User: The target is a four helix bundle protein from Lentisphaerota.

Target sequence: MPFRILLQERHQQRLAHGSRHKEAGGRFREGASGVQVEVRKFGNAKVRKFKTNKNMDNREFKLSLEKRTKAFAIAIVQFCIYLRKLNLPEALINQLLKAGTAIGSNYREANRAESKKDFIHKIGIVEKEASETEFWLEVIDESRILDKTASEELTPLLKESKELLALFTSISKNSKRKEEVREFESA

Starting binder sequence: MAKITLTPEEAKALFSYLRSIKPSLEEYKKALEIIEKILAQEDEGSIYADDLAKLHVRLVDIEFGDDDE

Model: All structures and outcomes here are computed predictions, not measurements.

User: Binder E27, in helix 2, has no steady target contact. Before I order E27G, is it predicted to hurt binding?

Model: Yes, predicted binding suffers badly, and the model cannot place the binder confidently. Glycine may loosen the helix, but the contacts offer no explanation. The starting design remains the running best.

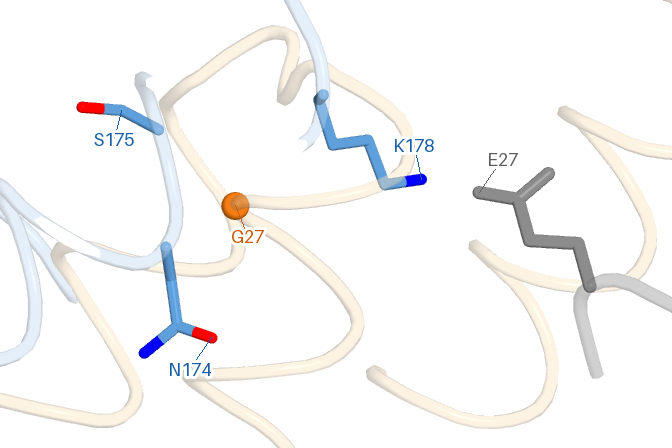
E27G near target N174, S175 and K178, with the old side chain gray, the new one orange and target residues blue. Throughout, dashed lines are the polar contacts of just the one model drawn; the text counts only contacts that most of the models share.

User: Binder K54, in helix 3, rests against target N174, while E27 and K37 have no lasting contact. Is E27G+K37R+K54E predicted to bind more strongly or more weakly?

Model: Much more weakly, with no reliable pose. E27G is already costly alone in this background, so the charge reversal at 54 cannot be judged.

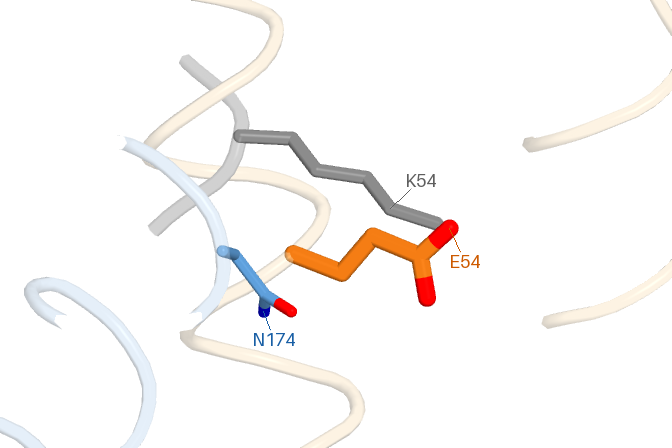
K54E beside target N174.

User: Binder I4, in strand 1, packs against target R68, E163 and L167, and L14, in helix 1, against target F61. I35 makes no steady contact. How does I4V+L14A+I35N affect predicted binding?

Model: Negatively, and the pose becomes uncertain. All three mutations remove hydrophobic bulk, which could weaken both interface and fold.

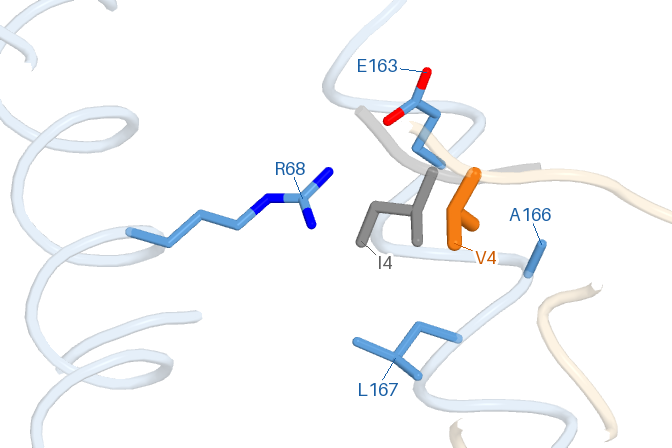
I4V with target R68, E163, A166 and L167.

User: Binder A13, in helix 1, grazes target E60, F61 and S64. Does the prediction for A13E favour binding or disfavour it?

Model: It strongly disfavours it, and no dependable pose emerges. Glutamate probably crowds a tight spot while bringing negative charge close to target E60.

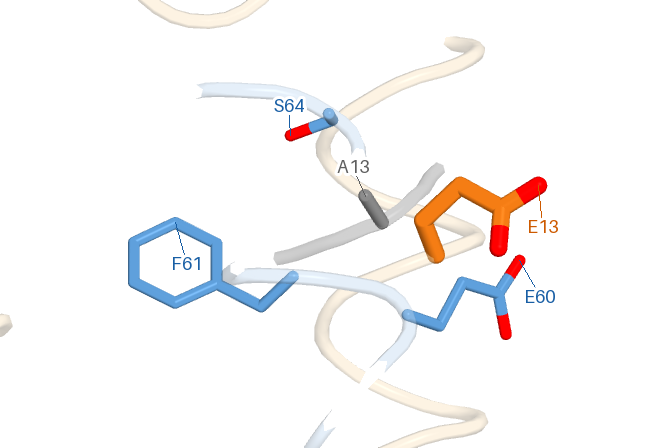
A13E with target E60, F61 and S64.

User: Binder A53, in helix 3, lies against target S170 and I171. A2 brushes target A166, and I35 has no stable contact. Would A2I+I35T+A53M be a predicted step backward?

Model: Yes, a big one, without a trustworthy pose. Methionine may be too large where alanine lets the helices approach closely, though the other mutations could contribute.

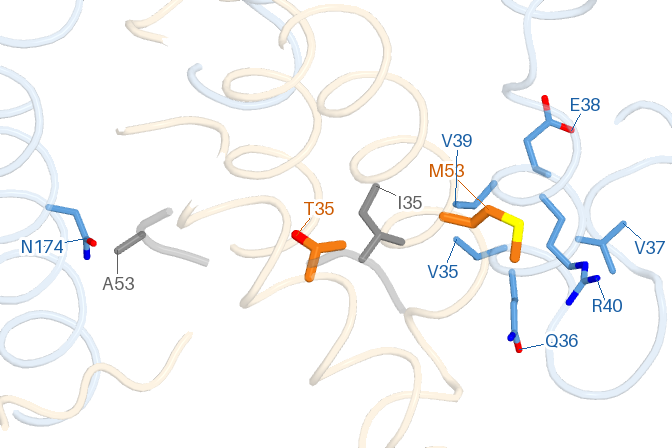
A53M and I35T, with target V35 through R40 and N174.

User: Binder E63, in helix 3, forms a salt bridge with target K62. A13 lightly touches the target, and loop residue P23 has no steady contact. Would A13V+P23G+E63D hurt the modelled grip?

Model: Yes, it is predicted to weaken greatly, leaving the pose unresolved. Valine might crowd position 13, as glutamate may, and the shorter aspartate might not reach target K62. Neither effect is isolated.

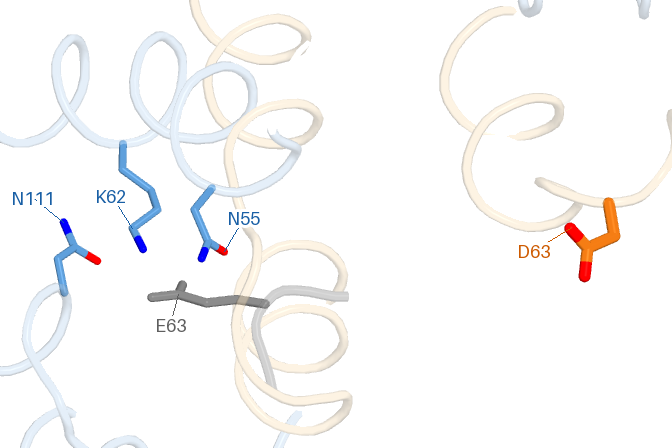
E63D with target N55, K62 and N111.

User: Binder P23 sits between helices 1 and 2, holding no contact with the target. Before I order P23S, is it expected to hurt binding?

Model: No, it is predicted to help greatly, and becomes the running best. S23 has no steady contact either, but the pose shifts: binder L59 gains packing on target F61, while binder I4 loses it on target R68. Serine may let the helices settle differently, though the contacts hardly explain so large a gain. Further mutations build on P23S.

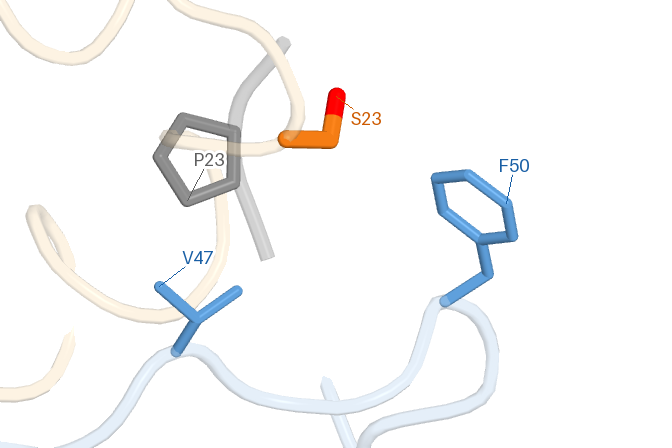
P23S with target V47 and F50.

User: In the running best, binder L39 and E44 lack steady contacts, and E63 still pairs with target K62. Is predicted binding stronger or weaker with L39A+E44I+E63Q?

Model: Far weaker, with no convincing pose. Neutral glutamine cannot form that salt bridge, a plausible cost, although the other mutations may disturb the fold.

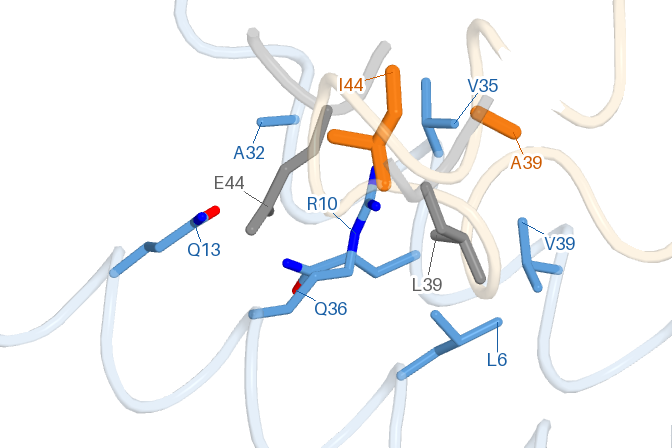
E44I and L39A, with target residues including R10, Q13, V35 and V39.

User: Binder Y17, in helix 1, packs against target N58 and F61, and A53 against target S170 and I171. Binder I35 skims target V39. What does Y17L+I35Y+A53W do to predicted binding?

Model: It lowers it sharply, and the placement is unreliable. Tryptophan, like methionine, may not fit at 53, but losing the aromatic ring at 17 could matter too.

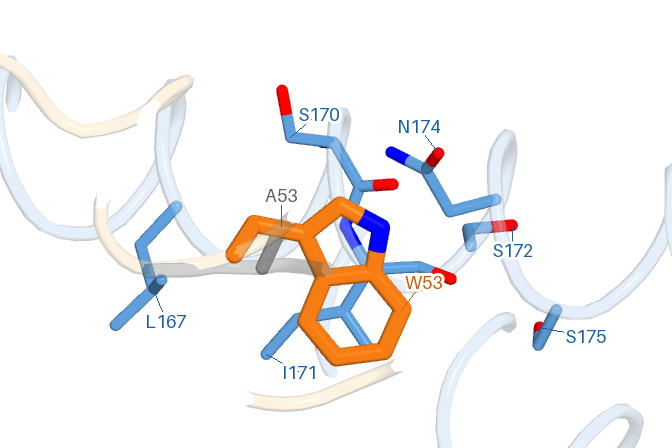
A53W with target residues including S170, I171 and N174.

User: Binder F15, in helix 1, grazes target V35 and E38, while L39 and D43 make no lasting contact. Is F15I+L39E+D43N expected to favour binding?

Model: It heavily disfavours it in the model, which settles on no pose. Little direct contact is at stake, so reshaping one hydrophobic residue and charging another may be upsetting the binder's own packing.

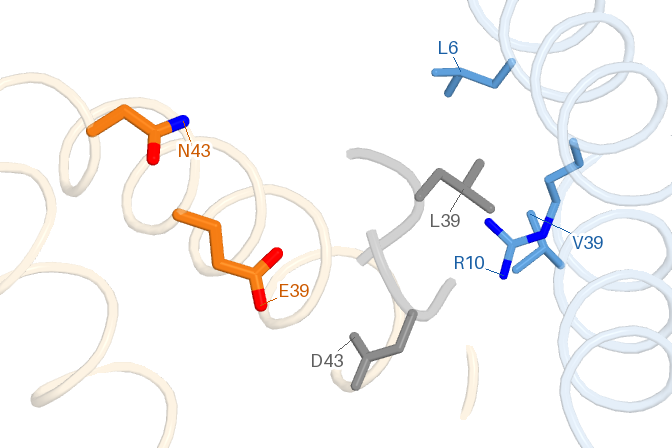
L39E and D43N, with target L6, R10 and V39.

User: Binder R19 lies near the like-charged target R48. In helix 3, V60 packs against target F119, and F64 against target E114, S115 and K116. Would R19E+V60Q+F64D be a step backward?

Model: Yes, predicted binding worsens greatly, and the pose is in doubt. Making two hydrophobic contact residues polar probably outweighs any relief of charge repulsion.

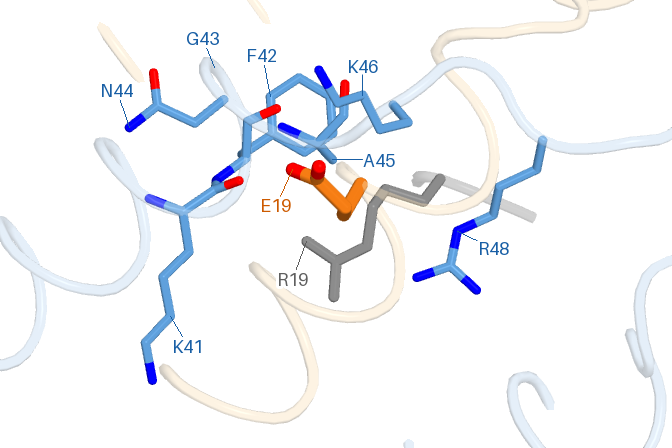
R19E with target residues including K41, K46 and R48.

User: Binder L59, in helix 3, nestles against target N58, F61 and K62. L39 and G45 have no steady contact. Would L39Y+G45S+L59F hurt the grip?

Model: Yes, the predicted grip is much weaker, with no clear pose. A rigid ring may not fit leucine's space at 59, though the other mutations could equally strain the fold.

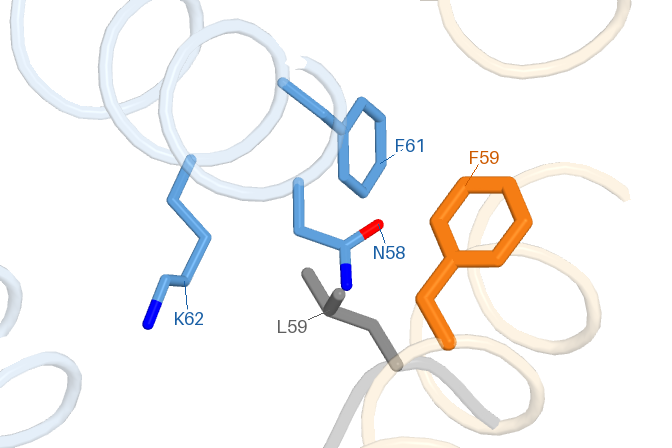
L59F with target N58, F61 and K62.

User: Binder K54 still rests on target N174. Before I order K54E as a single mutation, is it predicted to hurt?

Model: Yes, predicted binding suffers greatly. E54 only brushes target N174, and the pose shifts. Binder D50 moves its hydrogen bond from target N174 to S170, and binder V57 picks up target K178. Lysine's longer chain probably packs better here, and glutamate may also repel the binder's own D50.

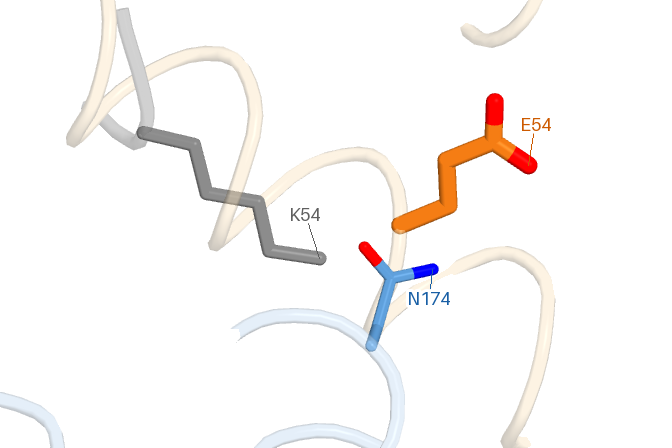
K54E next to target N174.

User: Binder S16, in helix 1, hydrogen-bonds to target D57, while A11 and E44 lack stable contacts. Stronger or weaker predicted binding for A11L+S16A+E44A?

Model: Much weaker, and the pose is undetermined. Alanine removes the hydroxyl needed for that hydrogen bond, which may be part of the cause.

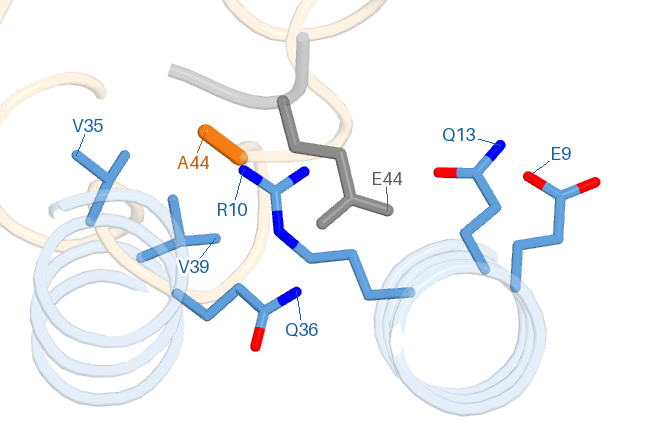
E44A with target residues including R10, Q13 and Q36.

User: Besides that S16 bond, binder L52 in helix 3 packs against target F61 and L167, and E44 has no steady partner. How does S16E+E44Q+L52A affect predicted binding?

Model: Very negatively, with no credible pose. Glutamate at 16 would face acidic target D57, and alanine at 52 would leave a gap in the hydrophobic packing. Either could be responsible.

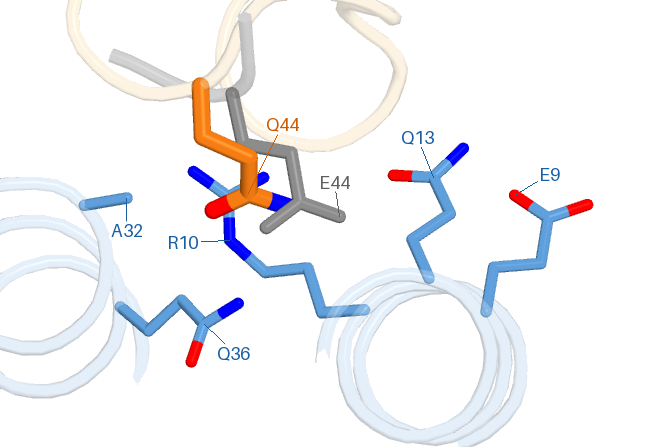
E44Q with target residues including E9, R10 and Q13.

User: Binder D43, in the loop after helix 2, keeps no contact with the target. Does the model favour or disfavour D43S?

Model: It strongly disfavours it, and cannot position the binder with confidence. The contacts do not explain why.

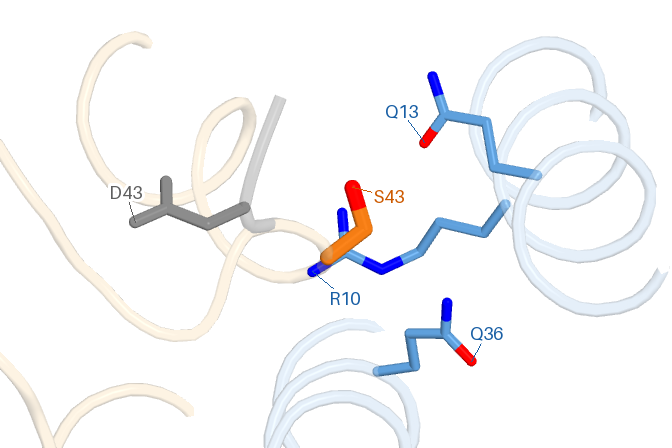
D43S with target R10, Q13 and Q36.

User: Binder A49, early in helix 3, touches target A166. Would A49V be a step backward?

Model: Yes, predicted binding worsens. V49 reaches target L167 as well as A166, and the pose shifts. Binder I4 regains target R68, and binder S16 packs against and hydrogen-bonds to target E60. However, binder T5 loses its side-chain hydrogen bonds to target K159 and E163, and binder Y17 leaves target N58. In this background, those losses seem to outweigh the extra packing.

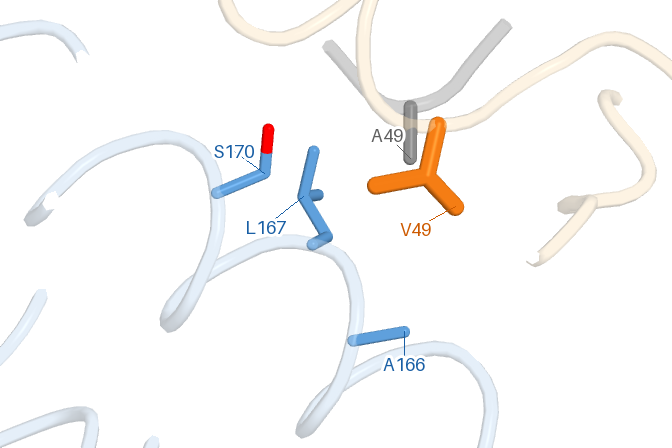
A49V with target A166, L167 and S170.

User: In the running best, binder E27 and D43 have no steady contact, and A49 touches target A166. Would E27G+D43S+A49V hurt the grip?

Model: No, it is predicted to improve it, and this becomes the running best. G27 and S43 still make no steady contact, while V49 packs against target A166 and L167. The pose shifts: binder I4 regains target R68, binder S16 hydrogen-bonds to target E60, and binder D50 switches from target N174 to S170.

Binder T5 and Y17 keep the contacts they lose with A49V alone, so the combination may accommodate valine better. Each mutation is unfavourable singly (E27G in the starting background), and none can take the credit.

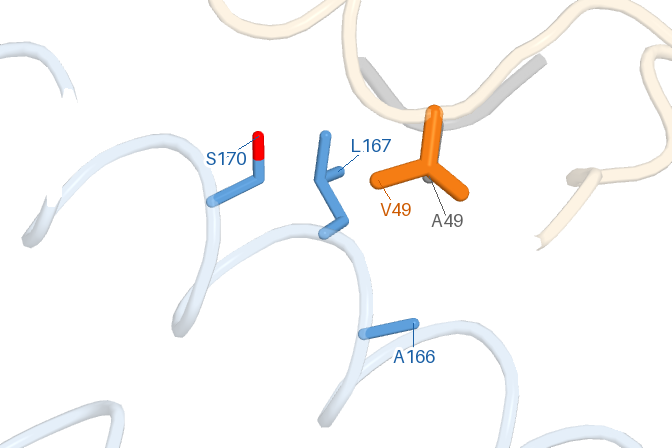
A49V beside target A166, L167 and S170.

User: Which design is best overall?

Model: P23S+E27G+D43S+A49V, which is predicted to bind far better than the start and has a confidently modelled interface.

Its sequence: MAKITLTPEEAKALFSYLRSIKSSLEGYKKALEIIEKILAQESEGSIYVDDLAKLHVRLVDIEFGDDDE

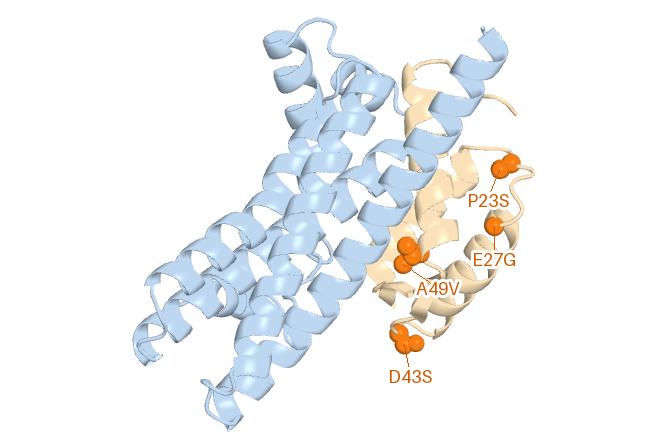
The final complex, with the target pale blue, the binder pale orange and side chains that differ from the start as orange spheres.

User: What does this target want from a binder?

Model: The predictions favor hydrophobic side chains on binder helix 3, supported by helix 1 and strand 1. Binder L14, Y17, L52 and H56 surround target F61. Binder I4, V49 and L52 cover target L167, while H56 and V60 meet target F119, and F64 lies along target E114 to K116. Small residues seem to suit binder positions 13 and 53, and lysine suits 54.

Around this core, the models favor acids opposite the target's basic residues: binder E9 with target K67, E10 with R68, E63 with K62, and D61 with K116 and K178. Binder T5 adds hydrogen bonds to target K159 and E163, S16 to E60, D50 to S170, and H56 to Y107.

The predictions argue against glutamate at binder 13 or 54. More tentatively, since these come from combined mutations, they discourage bulk at 53 and shrinking the hydrophobic contact residues or making them polar. They also favor serine at 23, outside the steady interface, and judging mutations in combination, because those that hurt separately can help together.